# Nanobody mutations against a Pseudomonadota carrier domain-containing protein

The target was a carrier domain-containing protein from Pseudomonadota.

Target sequence, possibly a single domain of the protein: MPLQNQLIEMLAQILQLNASSVIIMDGGTPLLGAIPEFDSMAVVTIITALEERFGFVVDDDEIDASVFETVGSLTVFVEAKLQEG

Starting nanobody, numbered sequentially along the chain: QVQLVESGGGSVQAGGSLRLSCAASGSTSSIKSMAWFRQAPGKGREGVAVIGSGTYYADAVKGRFTISQDNAKNTLYLQMNSLKPEDTAMYYCAAIRMNLGPDLALNRYLANYWGQGTQVTVSS

Predicted complex (target, then binder):
């Protein structure tokens, strides 16, 4: 499964999105500021889920709001973290 | 890019006051809000106060700390009154490029730029 699709599934579970919302998600889908469920707890939960799923550690100074702008920006961040490994 | 430089930290007795400053330079027109965070030894950075479309404070500092901004949002201030030993921490200035509500603006993972920190020590 492509990484972007894996992340969409993870987001859908964490944010409890309905199937009709998930079907239309792609790399351009806005996240932070666009999805009401994307609150401060969701940010922490997503980061924890990424660390557990992919086995990397996210430091406070290597992540910021731009990572959470779209599905695509999140995908690029995770791709970059995986290539460090 | 944006550079942030904090100043005004130091040591005071409990009940005392300090005023922190943060000078912002560089591409500051992209900044939507500014915030103060703090980090006590062995803990993560926690949000203290944010100023953007409004002002918001962590419960632990409400009524004691005041965040304010100078013209064009180039200088951020934190007036800290009635200081307590538990306020002892490294204080960081942060800048946020997105217009976020108070819940998200005080989340350490969402700040785009950080200063180097200034130490505040409050003794009993």
């Amino acid at each position: 499964m492509p990484l972007q699709n894996q992340l969409i599934e993870m987001l859908a579970q964490i944010l409890q999105l309905n199937a009709s919302s998930v079907i239309i998600m792609d790399g351009g889908t806005p996240l932070l500021g666009a999805i009401p469920e994307f609150d401060s707890m969701a940010v922490v939960t997503i980061i924890t889920a990424l660390e557990e799923r992919f086995g990397f550690v996210v430091d406070d100074d290597e992540i910021d709001a731009s990572v959470f702008e779209t599905v695509g920006s999140l995908t690029v961040f995770v791709e970059a973290k995986l290539q460090e490994g | 890019q944006v550079q942030l430089v904090e100043s005004g930290g130091g040591s005071v007795q409990a009940g005392g006051s300090l005023r922190l400053s943060c000078a912002a330079s560089g591409s500051t027109s992209s900044i939507k809000s500014m915030a103060w965070f703090r980090q006590a030894p062995g803990k993560g950075r926690e949000g203290v106060a944010v100023i953007g479309s409004g002002t918001y404070y962590a419960d632990a500092v409400k009524g004691r700390f005041t965040i304010s901004q100078d013209n064009a949002k180039n200088t951020l201030y934190l007036q800290m009154n009635s200081l307590k030993p538990e306020d002892t921490a490294m204080y960081y200035c942060a800048a946020i490029r997105m217009n976020l509500g108070p819940d998200l603006a005080l989340n350490r993972y969402l700040a785009n730029y950080w200063g180097q920190g200034t130490q505040v020590t409050v003794s009993s």

All structures and effects on binding described here came from computed models of the complex and assessment of their interfaces, and none was measured.

1. N112→D, in the nanobody's CDR3 loop, made predicted affinity fall sharply from that of the starting design. N112 had rested against target D64, whereas the variant could not be placed on the target with confidence. Aspartate is about the same size as asparagine but is negatively charged, so repulsion from D64 was the likely cause. The starting design remained the current lead.

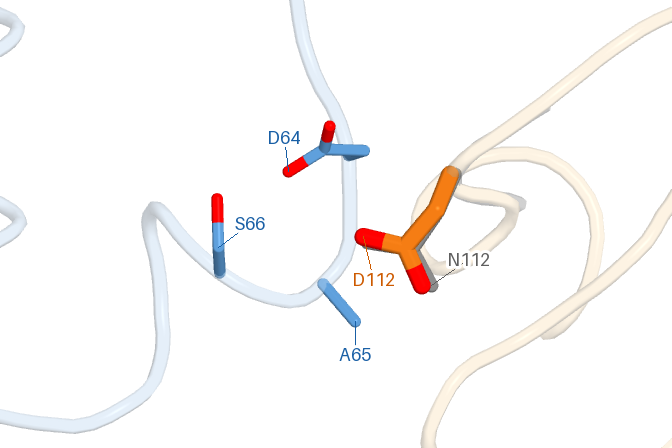
N112→D overlaid on the earlier design's pose near target D64, A65 and S66, with the old side chain in gray, the new one in orange and target residues in blue. Dashes in these pictures mark polar contacts in a single prediction; some don't hold up in repeat predictions, and the text doesn't count them.

2. With L104→V, also in CDR3, predicted affinity fell steeply. The leucine had touched target L32, D39 and S40, and no reliable binding mode emerged with valine. Valine is still hydrophobic, but it is shorter and branches closer to the backbone, so it probably could not reach across to the same residues.

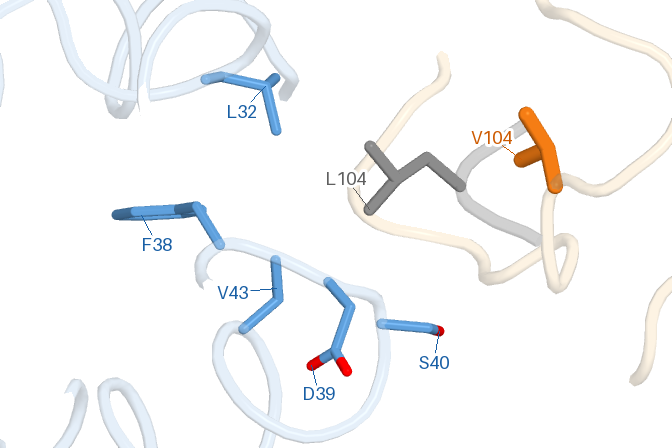
L104→V superimposed on the earlier design's pose, with target L32, F38, D39, S40 and V43.

3. The CDR3 mutation D103→Y brought a large fall in predicted affinity. D103 had sat against target S40 and formed a hydrogen bond to its backbone, while the tyrosine variant had no well-defined position on the target. A small carboxylate suits a close approach to the main chain, and a bulky aromatic ring presumably could not reproduce that geometry.

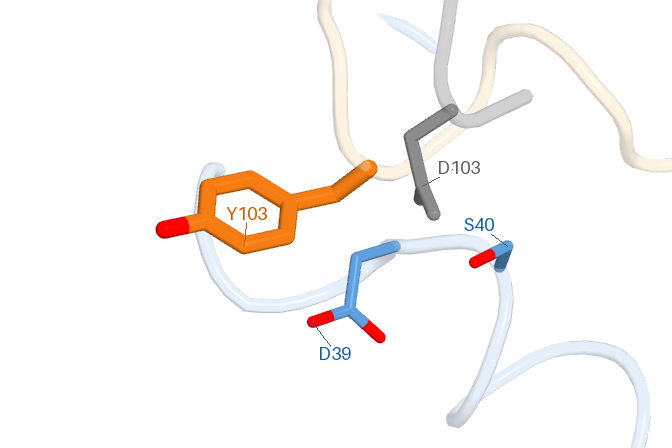
D103→Y beside target D39 and S40.

4. Predicted affinity fell far below that of the current lead with Y109→V. This CDR3 tyrosine had lain against target V43, V44, I47, D60 and I63, and its backbone had formed a hydrogen bond with the backbone of target D64. The variant gave no trustworthy complex. Most of those target residues are aliphatic, and valine was probably too small to cover the patch that the ring had spanned.

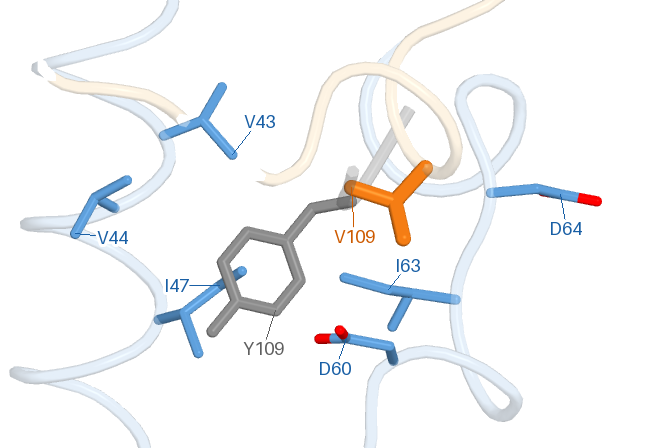
Y109→V among target V43, V44, I47, D60, I63 and D64.

5. R97→K, near the start of CDR3, raised predicted affinity. Neither the arginine nor the lysine made a consistent contact with the target, so the contacts did not explain the gain. Lysine keeps the positive charge with a smaller end group, and an indirect effect on the shape of the loop was one possibility. The variant became the current lead, and K97 was carried forward.

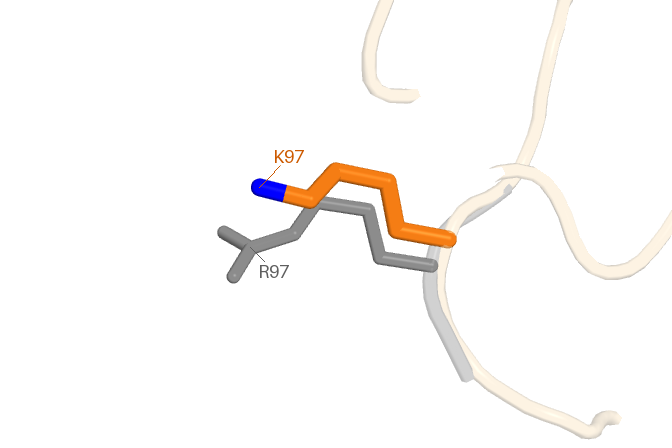
R97→K, with no target residue near enough to be drawn.

6. When N112→S was added to the current lead, predicted affinity rose. The asparagine had simply leaned on target D64, whereas serine kept that contact and also formed a hydrogen bond to it. A short, neutral hydroxyl donor is a good partner for a carboxylate, which plausibly accounted for the gain and fitted the loss seen with aspartate at this position. The current lead now carried R97→K/N112→S.

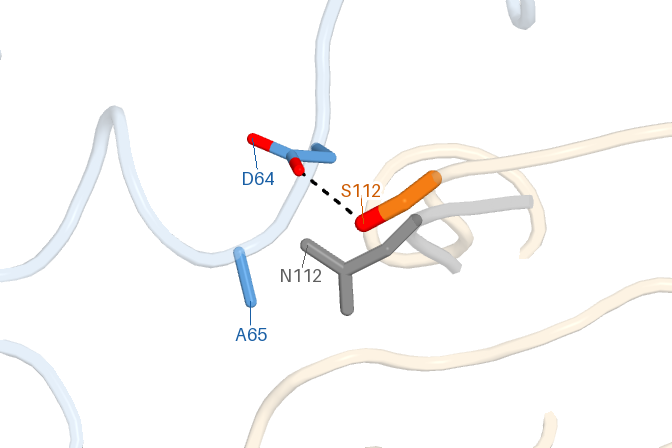
N112→S next to target D64 and A65.

7. D103→N lowered predicted affinity by a wide margin. In the current lead, D103 still touched target S40 and hydrogen-bonded to its backbone, but with asparagine the placement of the nanobody became uncertain. Since the two side chains are nearly the same size, bulk could not explain this loss as it might have for tyrosine. Both results suggested a need for the carboxylate itself, which is a stronger hydrogen-bond acceptor than an amide.

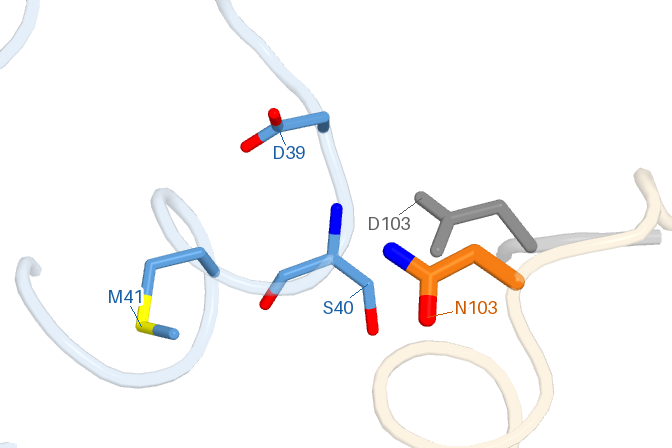
L-shaped

D103→N laid onto the earlier design's pose, with target D39, S40 and M41.

8. L110→M, in CDR3, produced a rise in predicted affinity. Like leucine, methionine nestled against target V43, A65 and F68 and kept the main-chain hydrogen bond with target A65. With the partners unchanged, the contacts alone did not account for the improvement, although the longer, unbranched and more flexible side chain may have fitted this hydrophobic surface more closely. The mutation was kept, making R97→K/L110→M/N112→S the current lead.

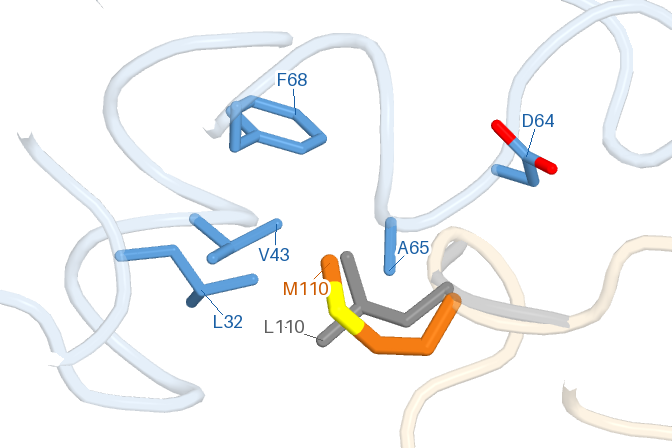
L110→M with target L32, V43, D64, A65 and F68.

9. Y109→F left predicted affinity essentially unchanged. In the current lead, the tyrosine contacted target V43, V44, I47 and I63, and phenylalanine retained all of these except V44. The hydroxyl therefore seemed to add little, with the aromatic ring doing most of the work on this nonpolar patch. The mutation was not carried forward, and the current lead kept Y109.

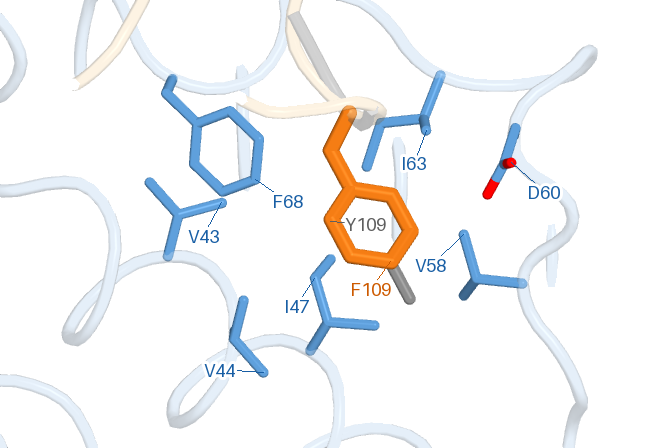
Y109→F surrounded by target V43, V44, I47, V58, D60, I63 and F68.

10. Y109→D sent predicted affinity down sharply. Where the tyrosine had covered target V43, V44, I47 and I63, the aspartate variant yielded no dependable model of the complex. The mutation removed the ring and put a charge opposite hydrophobic side chains, where giving up water would be costly. The nearby acidic target residue D60 may have added repulsion.

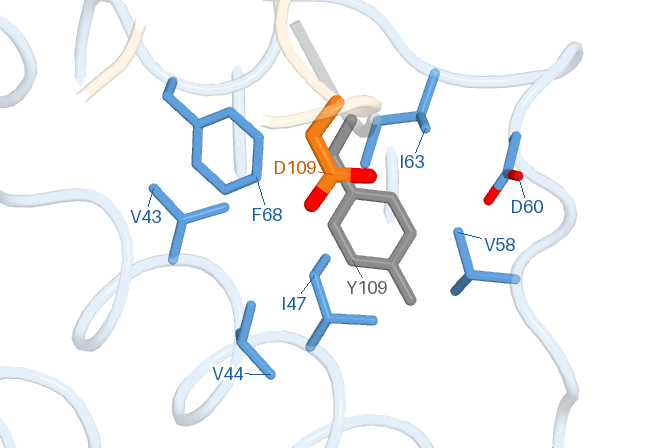
Y109→D overlaid on the earlier design's pose, with target residues including V43, V44, I47, D60 and I63.

11. A large fall in predicted affinity followed N107→Q in CDR3. The asparagine had hydrogen-bonded to both the backbone and the side chain of target S40 while touching target V43. With glutamine, no convincing bound arrangement was found. Glutamine offers the same amide on a chain one methylene longer, so these bonds probably depended on holding the group at just the right distance.

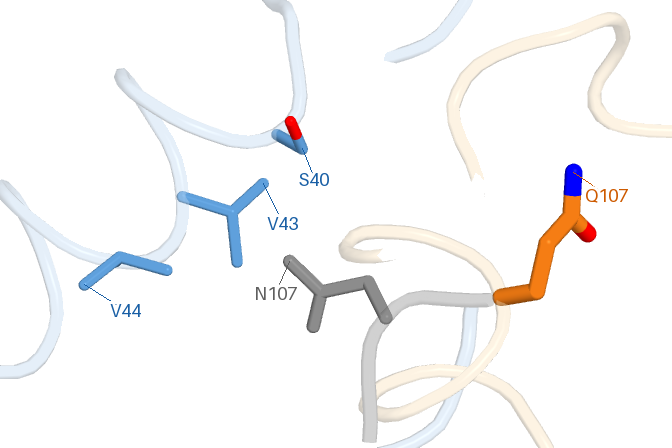
N107→Q near target S40, V43 and V44.

12. Y109→V, this time made on the R97→K/L110→M/N112→S background, caused predicted affinity to fall heavily. The ring had lain across target V43, V44, I47 and I63, and the valine variant again lacked a reliable position on the target. The gains elsewhere in CDR3 apparently could not make up for so small a side chain here.

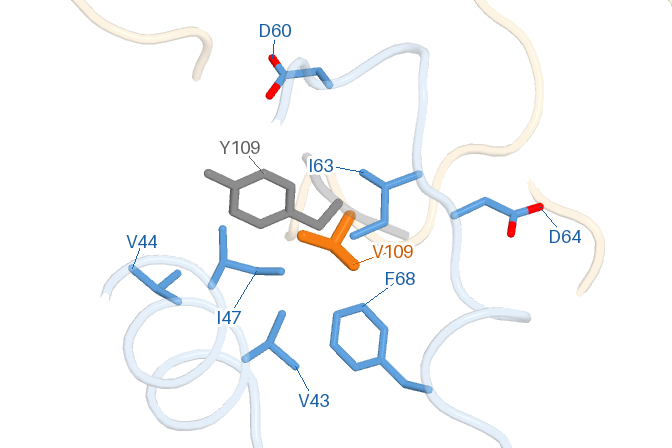
Y109→V superimposed on the earlier design's pose, with target V43, V44, I47, D60, I63, D64 and F68.

13. With N107→D, predicted affinity fell a long way. Aspartate still touched target S40 and formed a hydrogen bond to it, but the asparagine's bond to the S40 backbone and its contact with target V43 were gone. Aspartate matches asparagine in length yet lacks its NH2 donor, which may explain the missing bond. An extra negative charge near target D39 and the nanobody's own D103 could also have been unfavorable.

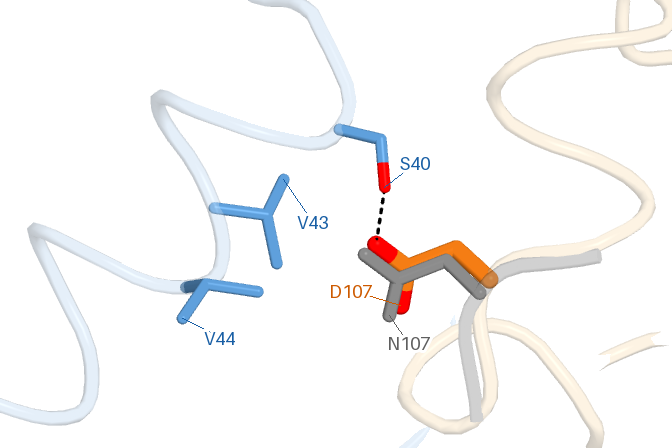
N107→D beside target S40, V43 and V44.

14. For N107→V, the fall in predicted affinity was steep. The asparagine had bonded to target S40 and rested on target V43, while the valine variant could not be modelled in a credible complex. Valine might suit a neighbor such as V43, but its side chain cannot form hydrogen bonds. Taken with the glutamine and aspartate results, this suggested that the position needed both the amide and the reach of asparagine.

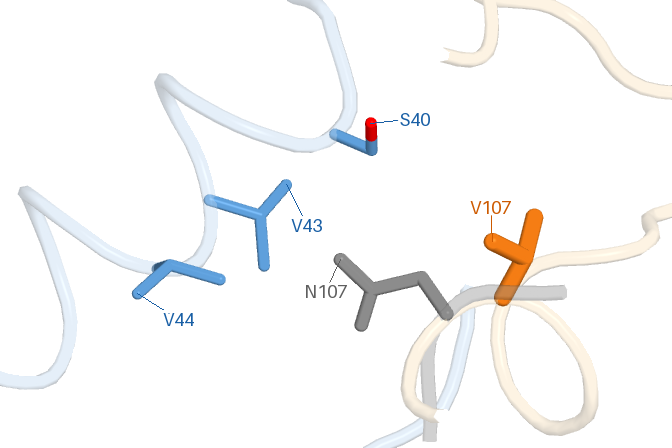
N107→V with target S40, V43 and V44.

15. L104→Q greatly reduced predicted affinity. In the current lead, the leucine lay against target L32 and D39, and with glutamine the binding mode was left unresolved. Glutamine is long enough to reach, but its polar tip is a poor match for target L32. Together with the earlier valine variant, this pointed to a need for both length and hydrophobic character.

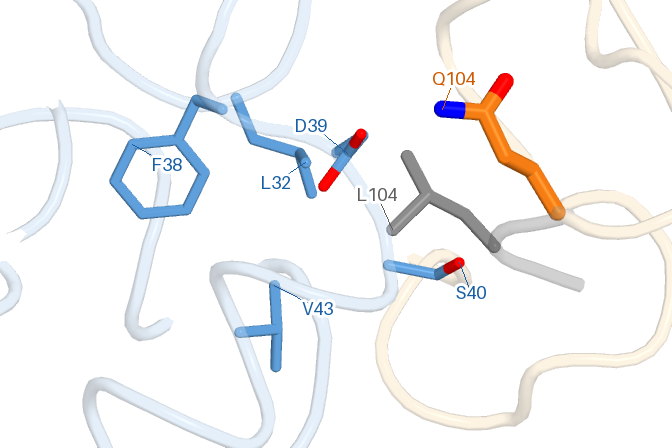
L104→Q among target L32, F38, D39, S40 and V43.

16. Predicted affinity dropped sharply with Y109→L. The tyrosine's contacts with target V43, V44, I47 and I63 gave way to a complex too uncertain to interpret. Leucine is hydrophobic and larger than valine, so nonpolar character alone did not appear to be enough. The broad, flat face shared by tyrosine and phenylalanine was more likely what the patch required.

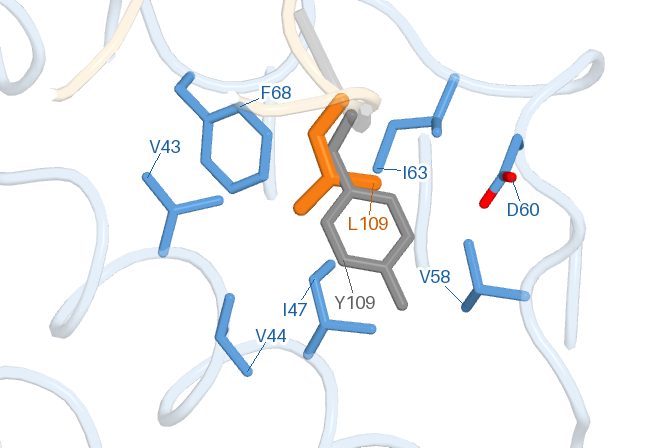
Y109→L laid onto the earlier design's pose, with target residues including V43, V44, I47, I63 and F68.

17. Y109→H resulted in a large fall in predicted affinity. No secure placement replaced the one in which tyrosine had covered target V43, V44, I47 and I63. Histidine is flat and aromatic, but its ring is smaller and much more polar, and it was probably a poor partner for these aliphatic side chains. Of the replacements tried at this position, only phenylalanine was tolerated.

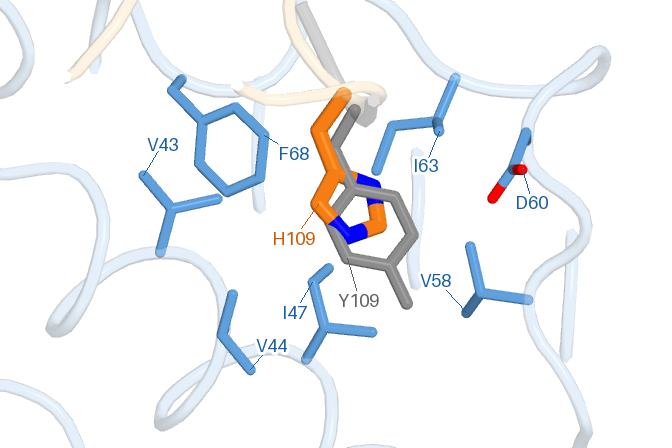
Y109→H overlaid on the earlier design's pose, with target residues including V43, V44, I47, V58 and I63.

The best design overall was R97→K/L110→M/N112→S. Its predicted affinity was far above that of the starting nanobody, and its interface was modelled with confidence.

Final sequence: QVQLVESGGGSVQAGGSLRLSCAASGSTSSIKSMAWFRQAPGKGREGVAVIGSGTYYADAVKGRFTISQDNAKNTLYLQMNSLKPEDTAMYYCAAIKMNLGPDLALNRYMASYWGQGTQVTVSS

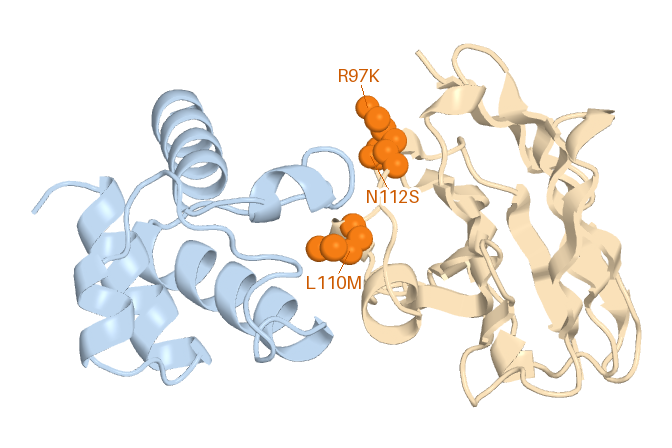
The whole final complex, with the target in pale blue, the nanobody in pale orange and the side chains that differ from the start as orange spheres.

The predictions favored a binder whose CDR3 covered the target's hydrophobic surface with side chains of sufficient size. Nanobody position 109 needed a large, mostly nonpolar aromatic ring, either tyrosine or phenylalanine, against target V43, I47 and I63. At position 110, methionine did better than leucine on target V43, A65 and F68. At position 104, leucine was preferred over valine or glutamine against target L32 and D39.

The favored polar contacts were just as specific. Nanobody D103 and N107 held target S40 through hydrogen bonds, and neither tolerated even a close analogue. Aspartate was preferred at 103 although it lay near the like charge of target D39 in the final model. Serine at 112 supplied a small, neutral hydrogen-bonding partner for target D64, and lysine was favored over arginine at 97 without any steady target contact. The final interface also included a salt bridge from nanobody R108 to target D60, nanobody M98 against target A65 and E69, and the nanobody's framework residue W114 against target D60 and D61. Those positions were never varied, so their importance was untested.

The predictions argued against small, aliphatic or more polar replacements for the ring at nanobody position 109, a shorter or polar side chain at 104, and changes to the length or hydrogen-bonding groups of D103 and N107. They also disfavored new negative charge at 107 or 112 against this already acidic target.